# Swaps in a minibinder against an Rrf2 family protein

The target is an Rrf2 family protein from Micromonosporaceae.

Target sequence: MIRQVGPIPVRTDYAVRALATLAAHAPASVKAQLLAETHHIPLSYLYDVLSDLRRSELVHSQRGTDGGFTLTRAPSEITLGDVVRALDGAPGSGPPLRQRNESPDGLALRLQELWTAADTATMRVWDGVTLADLTGDRG

Starting binder: QTFKELFKKRMAEEEDEEFKEELKKAYKVFEKWEKKKGLKDIKSLKAFHDFMEYYFINMAKSEKQEKRFIKFFKELEKLFEQ

Structure prediction before any mutation:
């Protein structure tokens, strides 16, 4: 029996779509309004996503009349893991971890270690996939 | 109702004095932006979105209240659409 995998987080989906468009237009910058329109993303939601991506240095904003956003690196240098980490550290990304001092004799610690190991394995998969792999190997 | 009127109204309701001072600075940026664009008392969502993009692009990534500004602008947008 195959365990059903949950849906892709909306923030991750929107971030990857925005980044793919930036990659396709490089080196030209792209305005947030165009990204929102192209991908049917609510503009204020997109600003929230772009804020996280900029703080993690995956994008930067370019000033001026024709300013907008560009990637900080080539698409082959940005992994899906980079994107996930940028979004996971954002305010409101989820409740903080609970104190675990209540658990008897290391059970909570052992369970935490197992969850961490599973997360690490998942991140290895995502770190093996670049924006270029998702968008541009067709050349 | 103009976006400047909505901005002032919501700013007056802000109880966090530190953020309120940052909002006053942002309001001055809004006034200067309108003047630079040859606009006055904008009443369109499109024009406000142009300001939001201008402000967001020019905001330093280290600005500690960036998320609060995004939320504030979102609230103005919602109020305007009512």
């Amino acid at each position: 029996m195959i365990r059903q995998v949950g849906p892709i987080p909306v923030r991750t989906d929107y971030a990857v779509r925005a980044l793919a468009t930036l990659a396709a237009h490089a080196p030209a910058s792209v305005k947030a309004q165009l990204l929102a329109e192209t991908h049917h993303i609510p503009l204020s939601y997109l600003y929230d996503v772009l804020s996280d991506l900029r703080r993690s240095e995956l994008v930067h904003s370019q000033r001026g009349t024709d300013g907008g956003f560009t990637l900080t690196r080539a698409p082959s240098e940005i992994t899906l893991g980079d994107v996930v980490r940028a979004l996971d550290g954002a305010p409101g990304s989820g409740p903080p971890l609970r104190q675990r001092n209540e658990s008897p004799d290391g059970l909570a610690l052992r369970l935490q270690e197992l969850w961490t190991a599973a997360d690490t394995a998942t991140m290895r998969v995502w770190d093996g996939v670049t924006l270029a792999d998702l968008t541009g190997d067709r050349g | 109702q103009t976006f400047k009127e909505l901005f002032k109204k919501r700013m007056a309701e802000e109880e966090d004095e530190e953020f309120k001072e940052e909002l006053k600075k942002a309001y001055k940026v809004f006034e200067k932006w309108e003047k630079k664009k040859g606009l006055k008392d904008i009443k369109s969502l499109k024009a406000f979105h142009d300001f939001m993009e201008y402000y967001f692009i020019n905001m330093a990534k280290s600005e500690k209240q960036e998320k609060r500004f995004i939320k504030f602008f979102k609230e103005l947008e919602k109020l305007f659409e009512q």

All structures and binding effects described here are computed, not measured.

## Step 1: I57T+I70Y

Binder I57 rests against target F69, and I70 against target Y47 and D48. What do threonine and tyrosine do here?

Result: Predicted affinity is lower than for the starting design, which remains the incumbent. The model cannot place the variant reliably, and neither swap can be blamed alone.

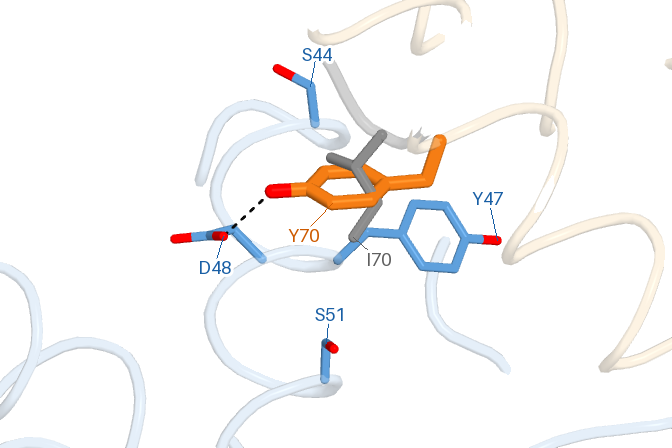
I70Y near target S44, Y47, D48 and S51, with the old side chain gray, the new one orange and target residues blue. Only one of the repeated predictions is pictured each time, with dashes for its possible hydrogen bonds; only those that persist from model to model count as bonds in the text.

## Step 2: I57N+E63D

Binder I57 touches target F69, while E63 makes no lasting contact. How do asparagine and a shorter acid compare?

Result: Predicted affinity is higher, and this variant becomes the incumbent. N57 forms a backbone-to-backbone hydrogen bond with target G64, and D63 grazes target R55. The bond may anchor the binder to a target loop, but neither swap is isolated.

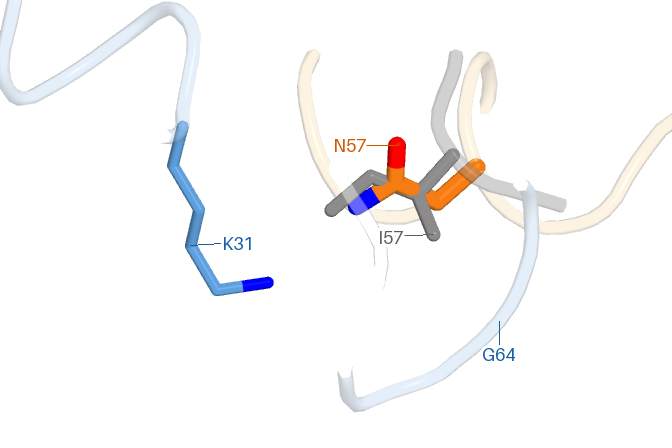
I57N near target K31 and G64, with the old binder overlaid on the new pose.

## Step 3: F56M+A60D

Binder F56, in helix 3, lies against target Y47, and loop residue A60 brushes target R63. What follows from methionine and aspartate?

Result: The model finds binding far more likely, so both swaps carry forward. Those contacts persist, and binder H49 now reaches target Q33. Flexible methionine may fit Y47 better, or the acid may complement R63; the contacts do not settle it.

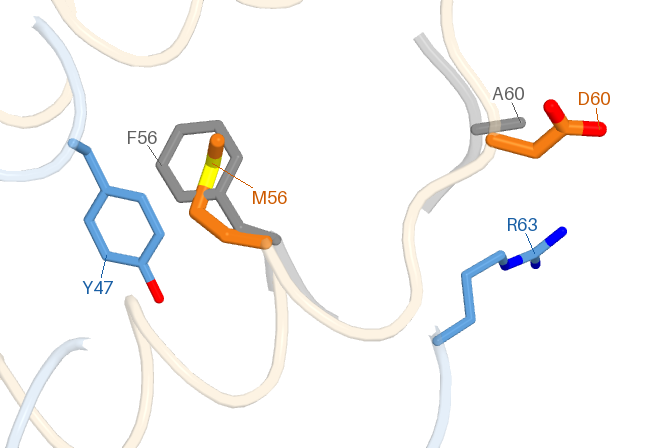
F56M+A60D with target Y47 and R63.

## Step 4: H49L

Binder H49 sits against target Q33 and L43. Can leucine fill that role?

Result: Predicted affinity is far lower, and the incumbent stays. L49 touches both residues, but other contacts disappear, including the bond to target G64 and a salt bridge to R54. The site may prefer a flat ring with a polar group.

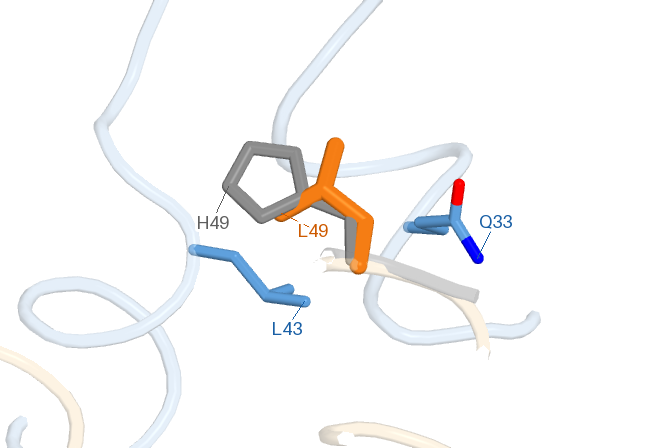
H49L with target Q33 and L43.

## Step 5: M56E+D60M

Binder M56 contacts target Y47, and D60 skims target R63. What if acid and methionine trade places?

Result: This variant is far less likely to bind, by the model, and is dropped. The new residues keep the same neighbors, but binder hydrogen bonds to target Q33 and A32 are lost. Burying charge against Y47 may be costly, as may removing the acid near R63.

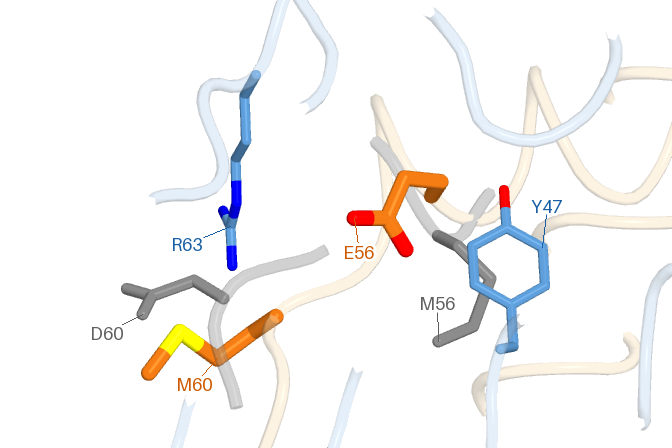
M56E+D60M with target Y47 and R63.

## Step 6: D50N+E77Y

Binder D50 hydrogen-bonds to target Q33, and E77 to target S44. How do an amide and an aromatic ring fare?

Result: The incumbent stands, as predicted affinity is far lower. No dependable pose emerges, so contacts cannot explain the loss.

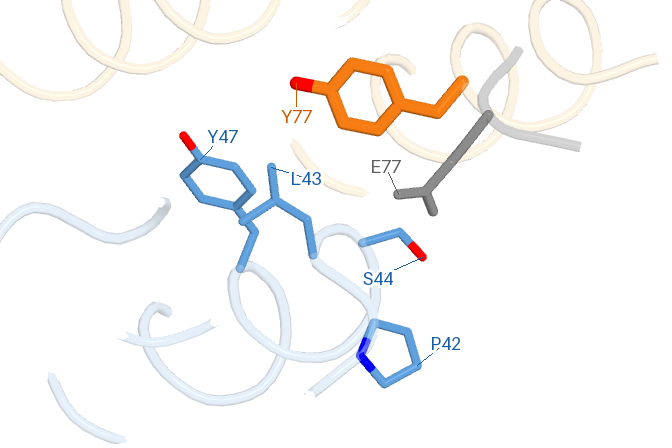
E77Y near target P42, L43, S44 and Y47.

## Step 7: D50E+E53D

Binder D50 bonds to target Q33. E53 lies along target K31 and Q33, hydrogen-bonding to Q33 and to the backbone of both A32 and Q33. Does exchanging the acids' lengths matter?

Result: Binding becomes far less likely in the model, and the pair is discarded. E50 loses its contact, and D53 bonds to target Y47 instead. Charge is unchanged, which suggests that reach matters here.

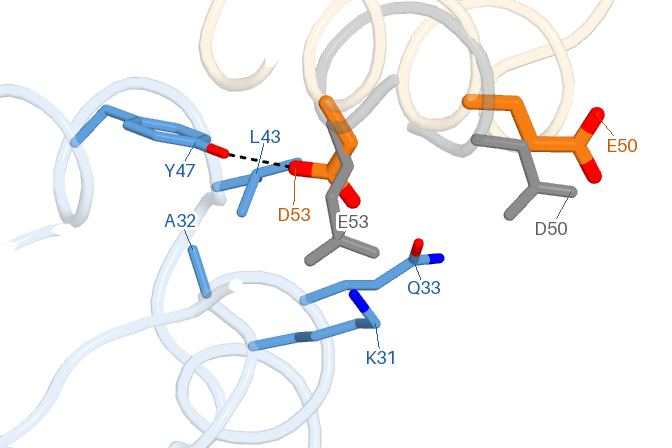
D50E+E53D near target K31, A32, Q33 and Y47.

## Step 8: N57H+I70Q

Binder N57 makes the backbone bond to target G64, and I70 covers target Y47 and D48. What happens with histidine and glutamine?

Result: Predicted affinity is far lower; the incumbent holds. The pose is uncertain, as in step 1, which also replaces I70. That hints at a need for aliphatic packing, though both steps also alter position 57.

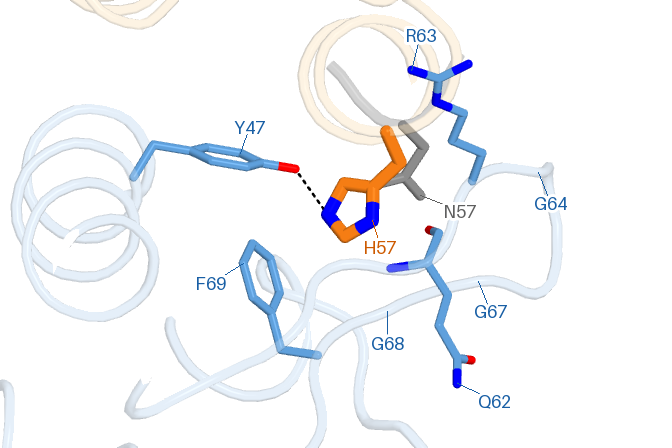
N57H near target Y47, R63, G64 and F69.

## Step 9: D63F+E66L

In the incumbent's helix 4, D63 forms salt bridges with target R54 and R55, while E66 pairs with R54 and hydrogen-bonds to target S51. How do hydrophobic replacements compare?

Result: By the model, they are far less likely to bind, and neither is kept. No trustworthy pose is found. Removing both acids probably leaves the arginines without partners.

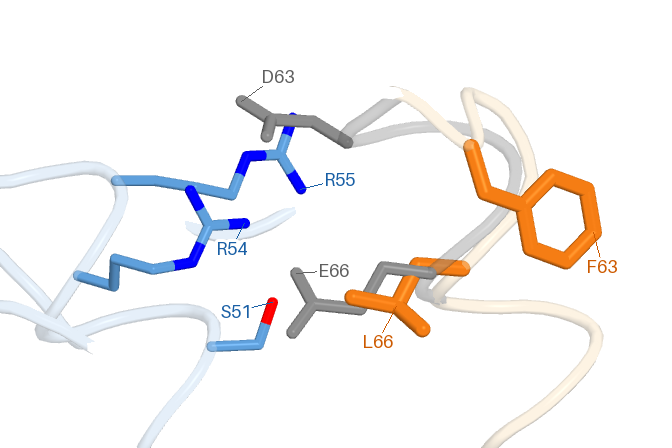
D63F+E66L overlaid on the earlier pose, with target S51, R54 and R55.

## Step 10: D50L+N57L

Binder D50 and N57 hydrogen-bond to target Q33 and G64, respectively. What does leucine at both positions do?

Result: Predicted affinity is about the same, so the incumbent remains. L50 only grazes Q33, while L57 nestles against target Q62, G67 and G68. New packing may offset the lost hydrogen bonds.

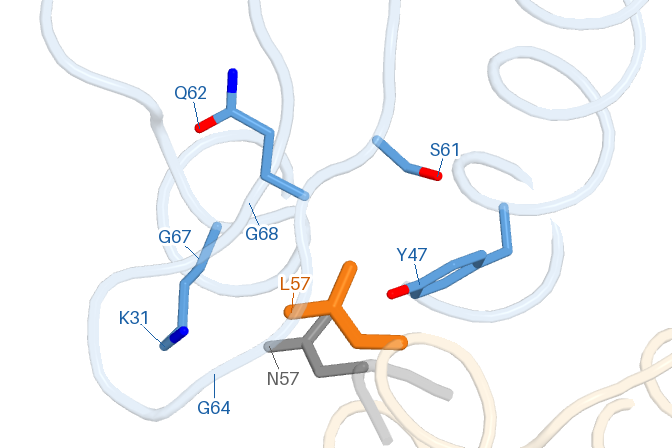
N57L near target Q62, G64, G67 and G68.

## Step 11: H49Y

Binder H49, in helix 3, touches target Q33 and L43. What does tyrosine change?

Result: The binder is more likely to bind, by the model, and Y49 joins the incumbent. It keeps both contacts and adds a hydrogen bond to the L43 backbone. The longer ring plausibly preserves packing while bringing a hydroxyl within reach.

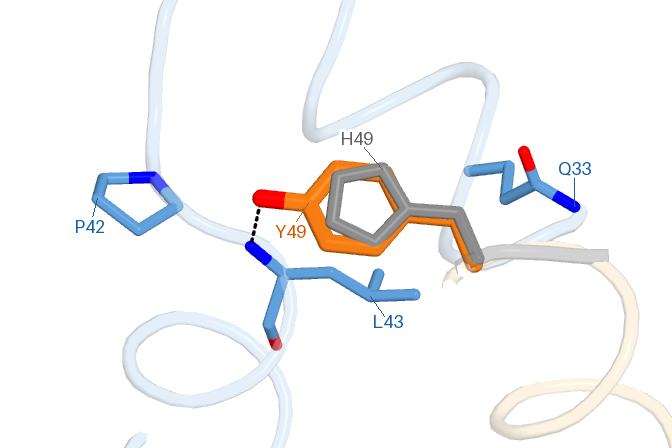
H49Y with target Q33, P42 and L43.

## Step 12: K8L+Y49L

Binder K8, in helix 1, has no regular target partner. Y49 touches target Q33 and L43 and bonds to the latter's backbone. How do two leucines fare?

Result: Predicted affinity is lower, leaving the incumbent in place. L8 stays out of contact, and L49 retains only the L43 packing. Step 4 suggests position 49 is responsible, though K8L may contribute.

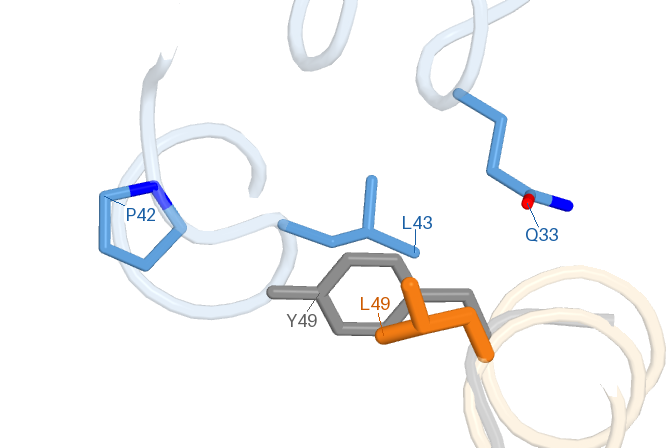
Y49L with target Q33, P42 and L43.

## Step 13: M52I+E77R

Binder M52 lies against target L43, S44 and Y47, and E77 hydrogen-bonds to S44 and the L43 backbone. What do a branched side chain and a reversed charge bring?

Result: The model rates binding far less likely, and both swaps are dropped. The placement is unreliable. Isoleucine may fit poorly, or arginine may fail to replace the acid's bonds.

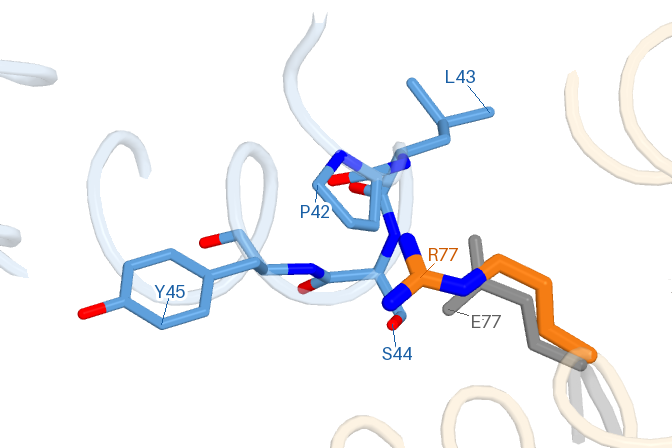
E77R overlaid on the earlier pose, near target P42, L43, S44 and Y45.

## Step 14: E75P

Binder E75, in helix 4, makes no consistent target contact. What is proline's effect?

Result: Predicted affinity is far lower, so E75 stays. P75 also lacks contact, while binder K74 and E77 form new ones. Proline has no backbone NH and probably distorts the helix carrying them.

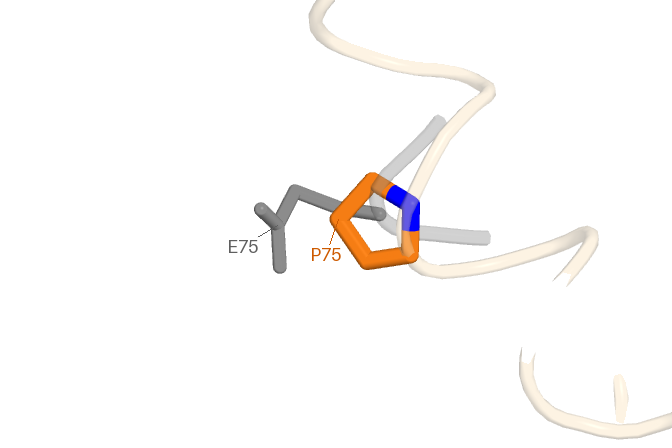
E75P, with no target residue close enough to draw.

## Step 15: E53L+E77L

Binder E53 hydrogen-bonds to target A32 and Q33, and E77 to target L43 and S44. Can leucines stand in?

Result: The incumbent is unchanged, since the variant is far less likely to bind in the model. Its pose is unresolved. Leucine side chains cannot accept hydrogen bonds, a plausible cost at either site.

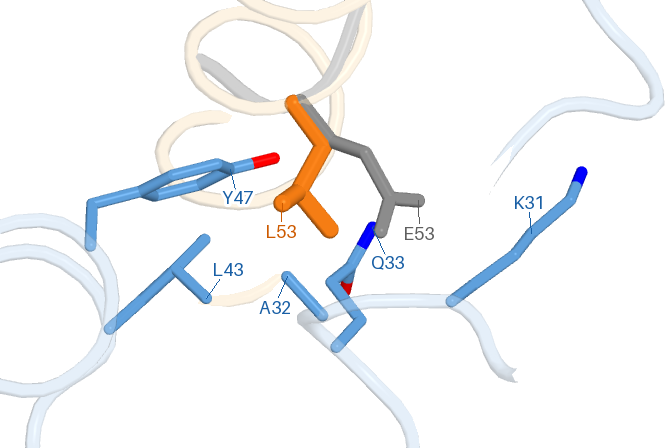
E53L overlaid on the earlier pose, near target K31, A32 and Q33.

## Step 16: N58S+E77Q

Binder N58 leans on target G64, and E77 bonds to target L43 and S44. How do serine and glutamine compare?

Result: Predicted affinity is lower, and neither swap carries forward. The S58 backbone bonds to target R63, while Q77 holds S44 but loses L43. A neutral amide may grip this helix end less well, although N58S clouds the inference.

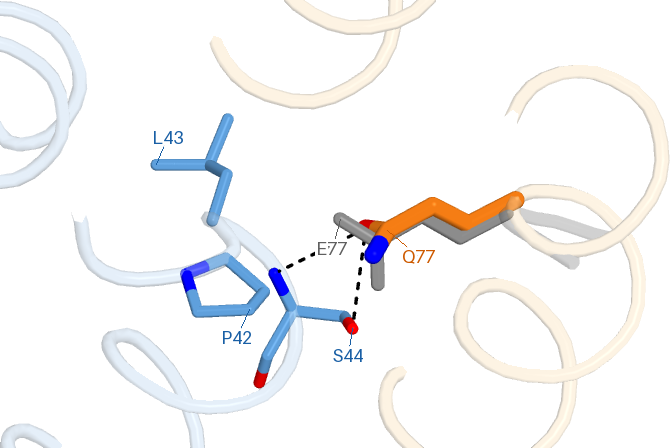
E77Q with target P42, L43 and S44.

## Step 17: D50N

Binder D50 hydrogen-bonds to target Q33. What does asparagine do by itself?

Result: Binding is less likely, by the model, so D50 stays. N50 still bonds to Q33, also through its backbone, so the contacts do not explain the decline. The larger loss in step 6 suggests that E77Y adds harm there.

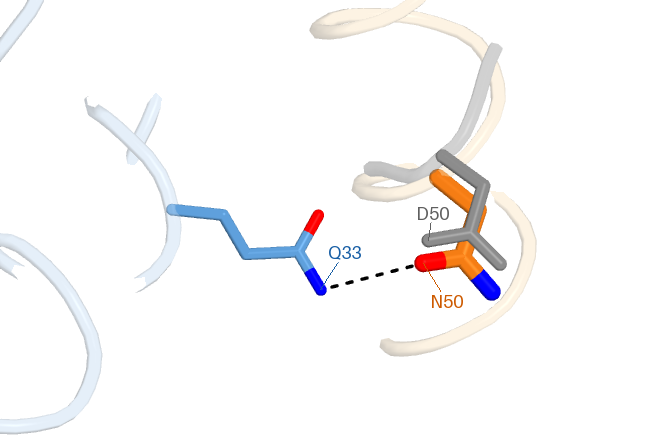
D50N with target Q33.

## Step 18: D63P+K64Q

Binder D63 forms a salt bridge with target R54 and a backbone hydrogen bond with R55, which binder K64 just brushes. What follows from proline and glutamine?

Result: Predicted affinity is lower, and the incumbent is retained. Neither new residue keeps a target contact. Losing the acid beside the arginines is a likely cause, though it is not isolated.

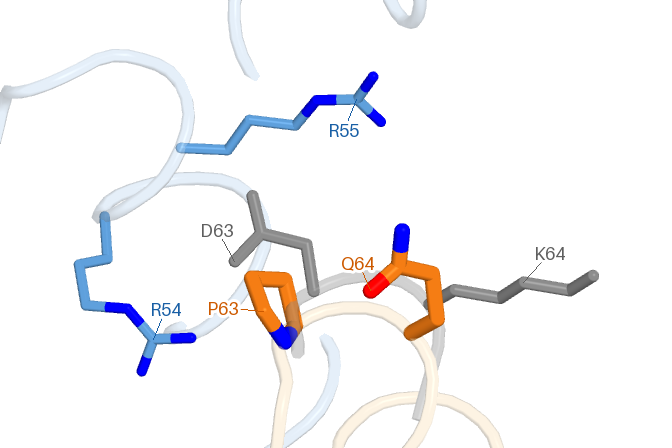
D63P+K64Q near target R54 and R55.

## What this target wants from a binder

The best design is the step 11 incumbent, carrying H49Y+F56M+I57N+A60D+E63D. Its predicted affinity is far higher than at the start, and its interface is modelled with confidence.

Final binder: QTFKELFKKRMAEEEDEEFKEELKKAYKVFEKWEKKKGLKDIKSLKAFYDFMEYYMNNMDKSDKQEKRFIKFFKELEKLFEQ

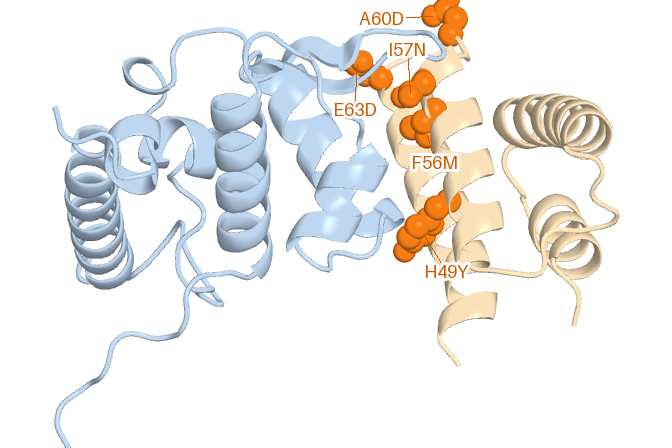
The final complex, with the target pale blue, the binder pale orange and side chains that differ from the start as orange spheres.

The predictions favor a nonpolar core of binder M52, M56 and I70 around target Y47. At binder position 49, the best-supported choice is tyrosine, which both touches target L43 and bonds to its backbone.

Around that core, the model prefers acids: binder D50 and the longer E53 at target Q33, E77 at target L43 and S44, D60 near target R63, and D63 and E66 facing target R54 and R55. Binder K67 pairs with target D48 and D52. Position 57 meets the target's G64 loop with asparagine, though leucine is tolerated alongside D50L.

The predictions argue against leucine at binder position 49, asparagine at 50 and proline at 75. Paired swaps also caution, less conclusively, against adding charge at 56, replacing I70, shortening E53 or removing the acids at 63, 66 and 77.